The target is an archaeal riboflavin kinase.

Target sequence: MSPIIKVTGNVVTGVNKGSYYVRVYSDEIKKILGSEPYYGTLNVMVSEDDYNKVKSYAKGVIKGFERYGKKFYDVFYLRCRVKNVDGIIVFPTMGGHKNVLEIILPQKIDVKVGEEVSIEVYANDFA

Starting minibinder: MARIISDEELIAILVENKKKLMPAGASREEFAAFKSIIYKAIQAAGFEFFADDYDGGKSRREVFEEFFNEHEDYFREKIESQ

The predicted pose of the binder on its target:
Amino acid sequence: MSPIIKVTGNVVTGVNKGSYYVRVYSDEIKKILGSEPYYGTLNVMVSEDDYNKVKSYAKGVIKGFERYGKKFYDVFYLRCRVKNVDGIIVFPTMGGHKNVLEIILPQKIDVKVGEEVSIEVYANDFA
Amino acid sequence: MARIISDEELIAILVENKKKLMPAGASREEFAAFKSIIYKAIQAAGFEFFADDYDGGKSRREVFEEFFNEHEDYFREKIESQ
Repeated sequence: MSPIIKVTGNVVTGVNKGSYYVRVYSDEIKKILGSEPYYGTLNVMVSEDDYNKVKSYAKGVIKGFERYGKKFYDVFYLRCRVKNVDGIIVFPTMGGHKNVLEIILPQKIDVKVGEEVSIEVYANDFA
Repeated sequence: MARIISDEELIAILVENKKKLMPAGASREEFAAFKSIIYKAIQAAGFEFFADDYDGGKSRREVFEEFFNEHEDYFREKIESQ
């Protein structure tokens, strides 16, 4: 059984335009979540050590493709849970923000910028 | 609660409204006005393009317009090819 890793961080504004990326990757995200994603991301700034640790477990892959006249690259992911809502943390091959976990959920959760949140991260060896 | 518009549905709305961007080769100003028309047409059809702002207070319209700005050449080509 893969361990559950708990990290804590603060909600930050989404400089990556999470709604945009969720729309671009929506077909694959829908397959992964089993339902329609909320078309936005929850962005959580964590320590560098926590960021690198979580990223090292991100073995899920959304293969890149072309859409809207541009190339979108592979995105690595792993499953997580925030405030009892299951979702995914994504790690784009291109872009991303230093020490910010980008989380996609099937519903909006009640959090505000600056709020501290805990993330349960499923280090899934079965992917 | 509104359903998120698909690519096929978006293209249909673009095609339906392309005459409002006449003649071909619209200026940046005309393209800006076209984005407003398309945003309103999406909502009038009962869709949304994105969900509520999670991203620090940008309106759904602002995020929509940024999307079209990022892919302006693609959408100009789609409009002009129809």

Every structure and outcome below is a computational prediction, and none comes from an experiment.

## Mutant 1: F50L, Y54W, Y74L

In the starting design, the current lead, binder loop residue F50 rests against target S19, Y20 and R23. Y54 contacts target T41, L42 and K108 and hydrogen-bonds to the I109 backbone, while Y74, in the binder's third helix, touches target Y68. Together the replacements are predicted to diminish binding greatly. The mutant cannot be placed reliably, though losing aromatic surface at 50 and 74 is a plausible cause.

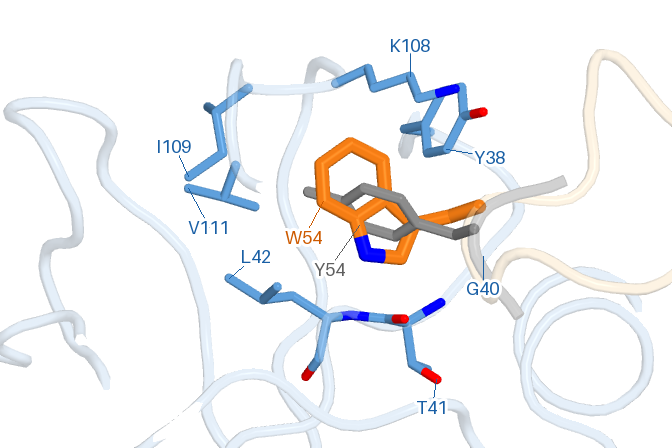
Y54W near target T41, L42, K108 and I109, with the old side chain gray, the new one orange and target residues blue. Throughout, dashed lines are the polar contacts of just the one model drawn; the discussion ignores those that don't recur across predictions.

## Mutant 2: I4L, F49Q, E70D

Binder loop residues I4 and F49 lie against target Y39 and R23, respectively, and helical E70 forms a salt bridge with target K70. The combination is computed to be unfavorable, and its position on the target is uncertain. Glutamine may supply too little nonpolar surface, or the shorter aspartate may reach the lysine poorly.

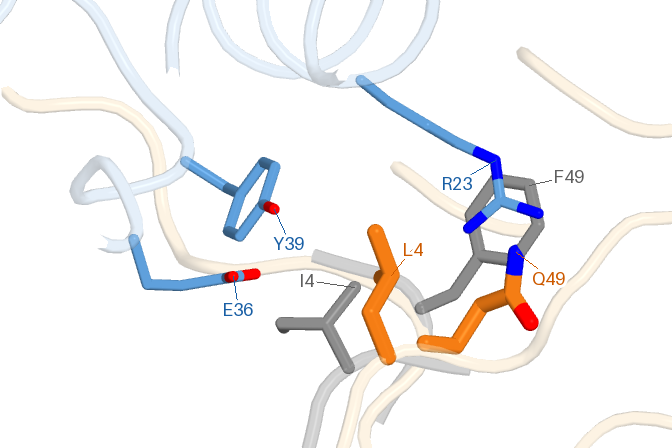
I4L and F49Q with target R23, E36 and Y39.

## Mutant 3: H71R, Y74Q

Binder H71 sits among target Y20, Y68 and K70, hydrogen-bonding to Y20 and the Y68 backbone. Its helical neighbor Y74 also touches target Y68. A large loss of binding is predicted, with no dependable arrangement of the complex. Flexible polar chains may substitute poorly for rings here, and arginine would bring positive charge near target K70.

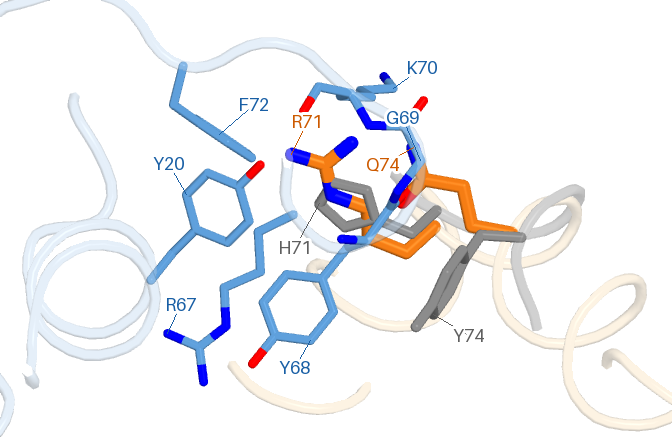
H71R and Y74Q, overlaid on the earlier design's pose, with target Y20, Y68 and K70.

## Mutant 4: F49Y, G56S

Binder F49 contacts target R23, and G56, also in a loop, grazes target T13. Although each replacement adds little bulk, the pair is predicted to diminish binding. No trustworthy contacts emerge to explain why.

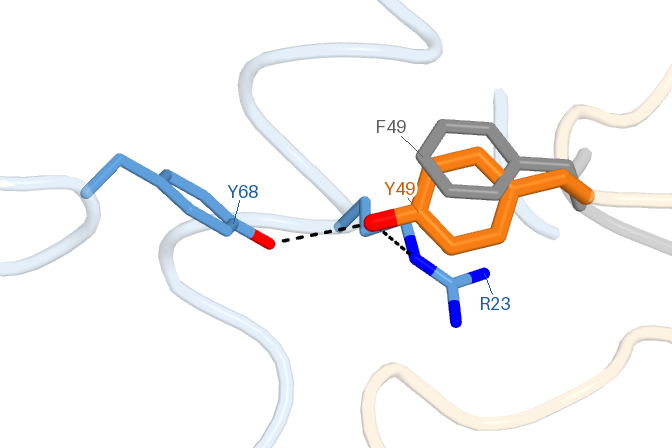
F49Y with target R23 and Y68.

## Mutant 5: I5L, D7Q

Binder I5 hydrogen-bonds through its backbone to target R23. D7, in the first helix, forms salt bridges with target R23 and R67, and both touches and hydrogen-bonds to Y68. This mutant is computed to be strongly unfavorable, and its placement is unresolved. Leucine keeps the same backbone groups, so removing the charge between the arginines is the likelier cause.

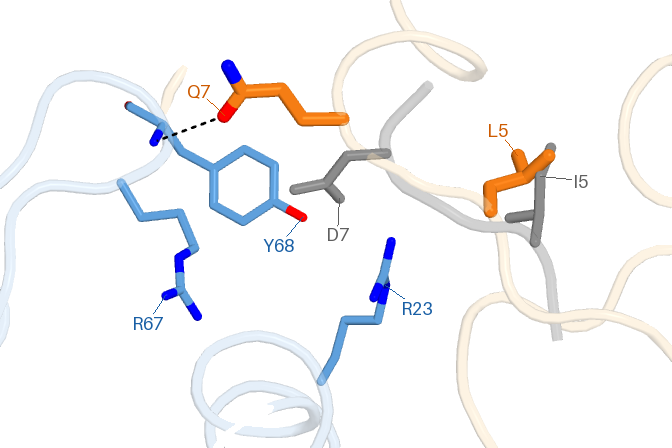
D7Q and I5L with target R23, R67 and Y68.

## Mutant 6: A51Y, F67I, H71Y

Binder loop residue A51 nestles against target Y38 and Y39. On the third helix, F67 and H71 both contact target Y20 and Y68. The prediction is diminished binding, without a reliable model of the complex. Tyrosine may crowd position 51 or 71, while isoleucine lacks a flat face to offer the target's rings.

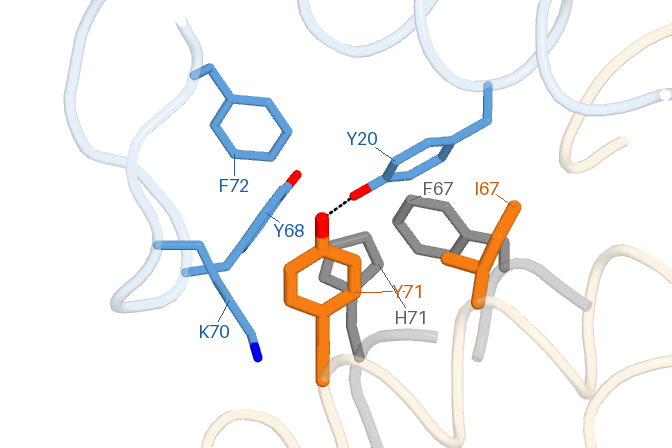
H71Y and F67I with target Y20, Y68, K70 and F72.

## Mutant 7: D53E, H71L

Binder loop residue D53 only brushes target Y38 and K108, whereas H71 hydrogen-bonds to target Y20 and Y68. These replacements are predicted to diminish binding sharply. The new contacts are uncertain, but leucine cannot make histidine's side-chain hydrogen bonds, which may contribute.

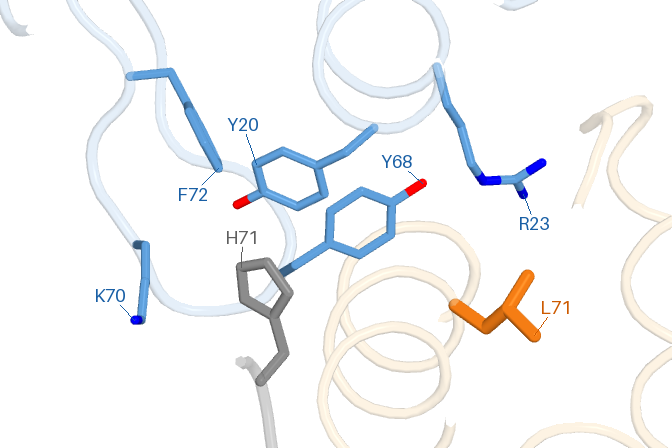
H71L, superimposed on the earlier design's pose, with target Y20, Y68 and K70.

## Mutant 8: D53F, G56L, F67N

Binder D53 lies at the edge of target Y38 and K108, G56 is near target T13, and F67 leans on target Y20 and Y68. The computed effect is highly unfavorable, leaving the binding geometry in doubt. Bulky groups may distort the loop, and asparagine gives up the aromatic surface at 67.

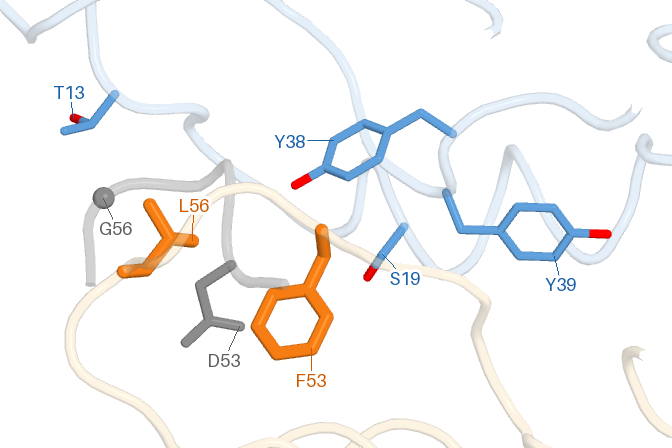
D53F and G56L with target T13, S19, Y38 and Y39.

## Mutant 9: D7W, F50E

Binder D7 pairs with target R23 and R67, and F50 covers target S19, Y20 and R23. Changing both is computed to be unfavorable. No convincing complex results, but an acid at 50 apparently cannot make up for losing both the charge at 7 and the phenyl ring.

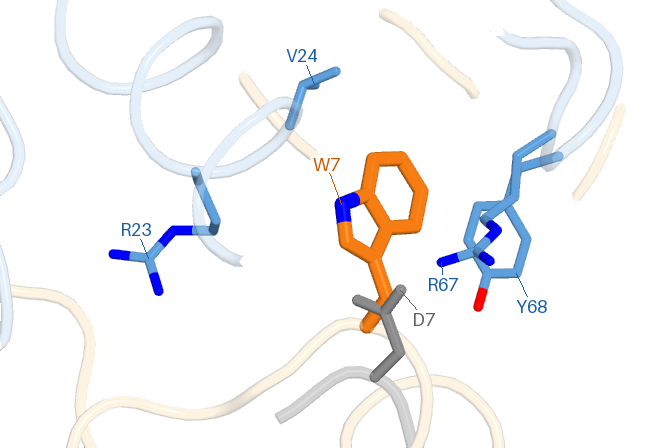
D7W with target R23, R67 and Y68.

## Mutant 10: I4E, D7N, E70R

Binder I4 touches target Y39, D7 bridges target R23 and R67, and E70 pairs with target K70. Binding is predicted to diminish, and the mutant's orientation is unclear. Electrostatics could account for this, since asparagine neutralizes position 7 and arginine sets a positive charge opposite the lysine.

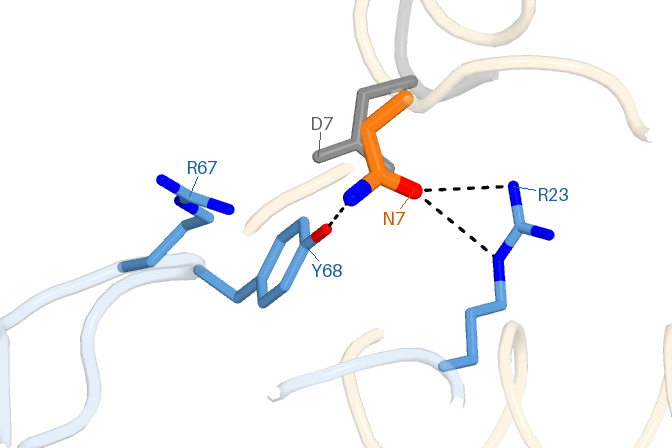
D7N with target R23, R67 and Y68.

## Mutant 11: A51S, Y54W

Binder A51 lies against target Y38 and Y39, while Y54 contacts target T41, L42 and K108 and bonds to the I109 backbone. The pair is predicted to boost binding, and this mutant becomes the current lead.

S51 keeps alanine's contacts and hydrogen-bonds to the target Y39 backbone through both its hydroxyl and its own backbone. Binder D52 now rests on target Y38. W54 makes only light contacts here and lacks the I109 bond. A better-secured loop may explain the gain, though neither replacement is tested alone. Y54W also appears in mutant 1, so that loss probably owes more to its companions.

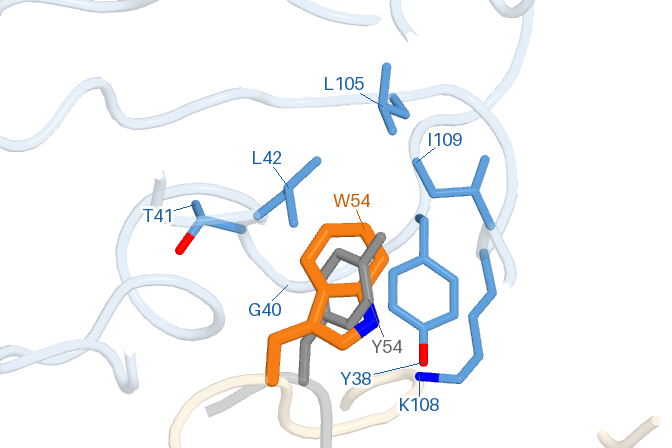
Y54W with target Y38, T41, L42, L105, K108 and I109.

## Mutant 12: I4W, D53Y, D55G

In the current lead, binder I4 contacts target Y39. D53 skims target Y38, and D55, in the same loop, skims target G14 and N16. The set is computed to be unfavorable.

W4 spreads over target E36, Y38 and Y39 and hydrogen-bonds to the P37 backbone. Y53 touches target K17 and bonds to the N16 and K17 backbone, while G55 makes little contact. However, binder S51 loses its packing against target Y39, as D52 does against Y38. The large tyrosine may shift the loop unhelpfully, but the contacts do not settle the cause.

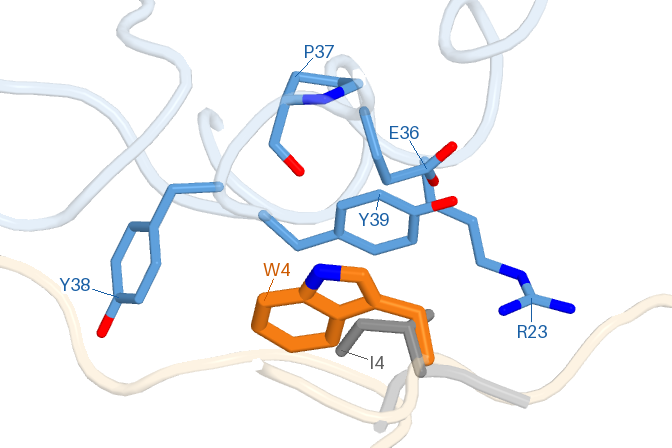
I4W with target E36, P37, Y38 and Y39.

## Mutant 13: F49Y, F50Y, F67P

Binder F49 and F50 both meet target R23, with F50 extending to S19 and Y20, and F67 contacts target Y20 and Y68. A steep drop in binding is predicted, with no credible placement. Proline removes a ring and tends to break helices, making it a likely contributor, although the added hydroxyls may also matter.

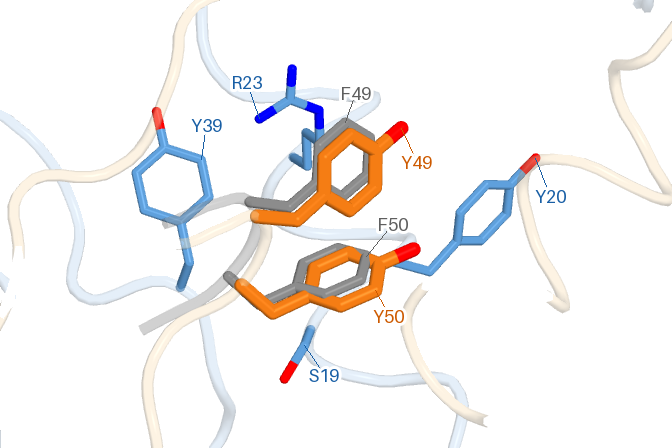
F50Y and F49Y with target S19, Y20 and R23.

## Mutant 14: D55V, H71F

Binder D55 lightly touches target G14 and N16. H71 contacts target Y20, Y68, K70 and F72, with hydrogen bonds to Y20 and the Y68 backbone. This pair is predicted to diminish binding.

F71 keeps the same neighbors but loses the hydrogen bonds. V55 settles against target T13 and V113, and binder F67 and F75 gain contacts with target R23 and Y68, respectively. Meanwhile, binder S51 loses its backbone-to-backbone bond with target Y39, and D52 its packing on Y38. Extra nonpolar contact seems not to repay the lost polar bonds.

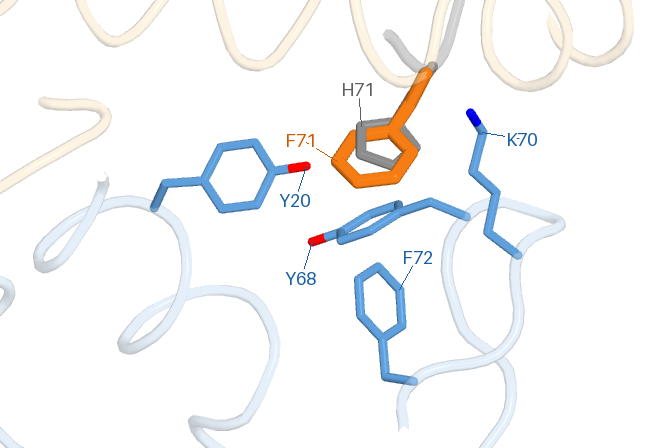
H71F with target Y20, Y68, K70 and F72.

## Mutant 15: I4W, F49I, D55G

Binder I4 rests on target Y39 and F49 on target R23, while D55 grazes target G14 and N16. The combination is computed to be strongly favorable and becomes the current lead, retaining S51 and W54.

W4 covers target Y38 and Y39, and its indole hydrogen-bonds to the P37 backbone. I49 keeps the R23 contact, and G55 scarcely meets the target. Binder D53 now touches target G18 and bonds to its backbone, and the S51 backbone bonds to target S19. The packing of S51 on Y39 and D52 on Y38 disappears, as in mutant 12, so that loss alone cannot explain the earlier result.

Mutant 12 shares I4W and D55G, so the difference lies in adding F49I, keeping D53, or both. Glycine's flexibility may help the loop bring that aspartate into place.

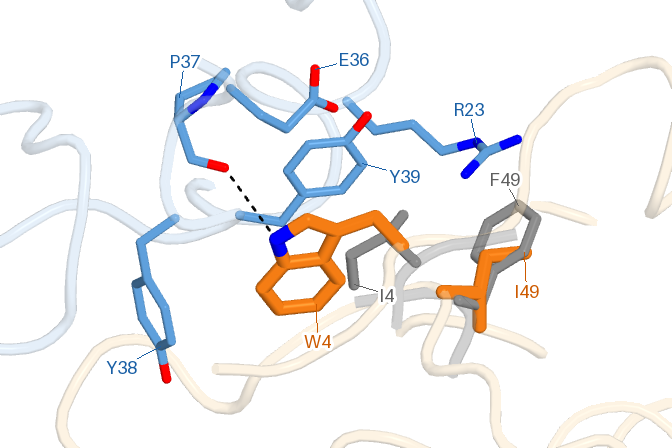
I4W and F49I with target R23, P37, Y38 and Y39.

## Mutant 16: I5L, I49L, H71R

The backbone of binder I5 bonds to target R23, I49 lies against the same arginine, and H71 bonds to target Y20 and Y68. These replacements are predicted to diminish binding severely, leaving the complex ill-defined. H71R is the most drastic chemical change and also occurs in mutant 3, but the leucines cannot be cleared of a role.

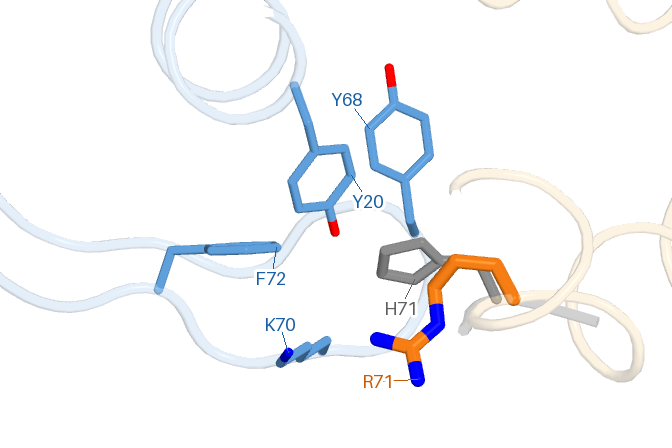
H71R with target Y20, Y68, K70 and F72.

## Mutant 17: W4I, S51A

Binder W4 contacts target Y38 and Y39 and bonds to the P37 backbone, while S51 touches target Y38 and bonds to S19 and Y39. Restoring the starting residues is computed to be very unfavorable.

I4 reaches only target Y39. A51 touches both tyrosines and keeps the backbone-to-backbone bond with Y39, but loses the hydroxyl and the S19 bond. The backbone of binder D52 gains a bond to target Y38, whereas D53 loses its hold on target G18 and S19. W4 and S51 thus appear to support the wider loop arrangement, though their shares cannot be separated.

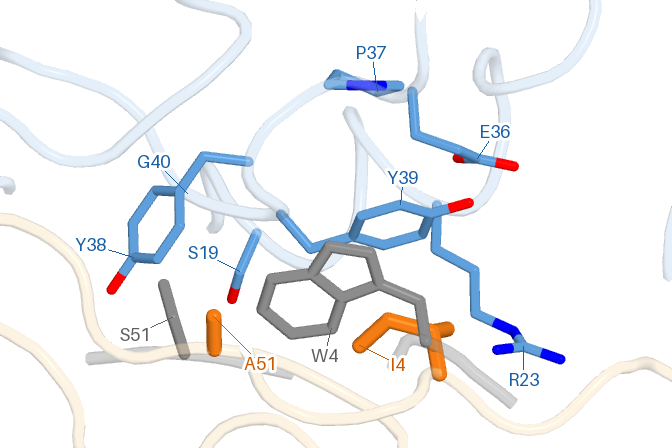
S51A and W4I with target S19, P37, Y38 and Y39.

## What the predictions favor

The best design is mutant 15, which carries I4W, F49I, A51S, Y54W and D55G. It is predicted to boost binding greatly over the start, and its interface is modelled with confidence.

Final sequence: MARWISDEELIAILVENKKKLMPAGASREEFAAFKSIIYKAIQAAGFEIFSDDWGGGKSRREVFEEFFNEHEDYFREKIESQ

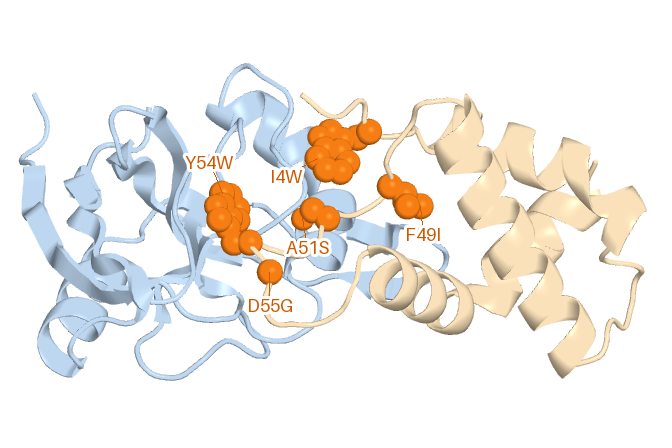
The final complex, with the target pale blue, the binder pale orange and side chains that differ from the start as orange spheres.

Around target P37, Y38 and Y39, the predictions favor tryptophan at binder position 4 together with serine at 51, combining ring packing with hydrogen bonds to the target's backbone. In the final model, binder D53 bonds to the backbone of target G18, S19 and T41. W54 lies among target Y38, T41, L42, L105, K108, I109 and V111, bonding to the I109 backbone. Glycine accompanies them at 55.

The target's basic residues appear to want acids, with binder D7 facing R23 and R67, and binder E70 facing K70. Target R23 also takes nonpolar contact from binder I49 and F50. Target Y20 and Y68 are met by rings at binder positions 50, 67, 71 and 74, with histidine at 71 adding hydrogen bonds.

The predictions argue against removing those acids or rings, replacing H71, enlarging D53 or putting proline in the third helix. Because every mutant combines replacements, these preferences are inferences about sets of changes, and added contacts alone do not guarantee a predicted gain.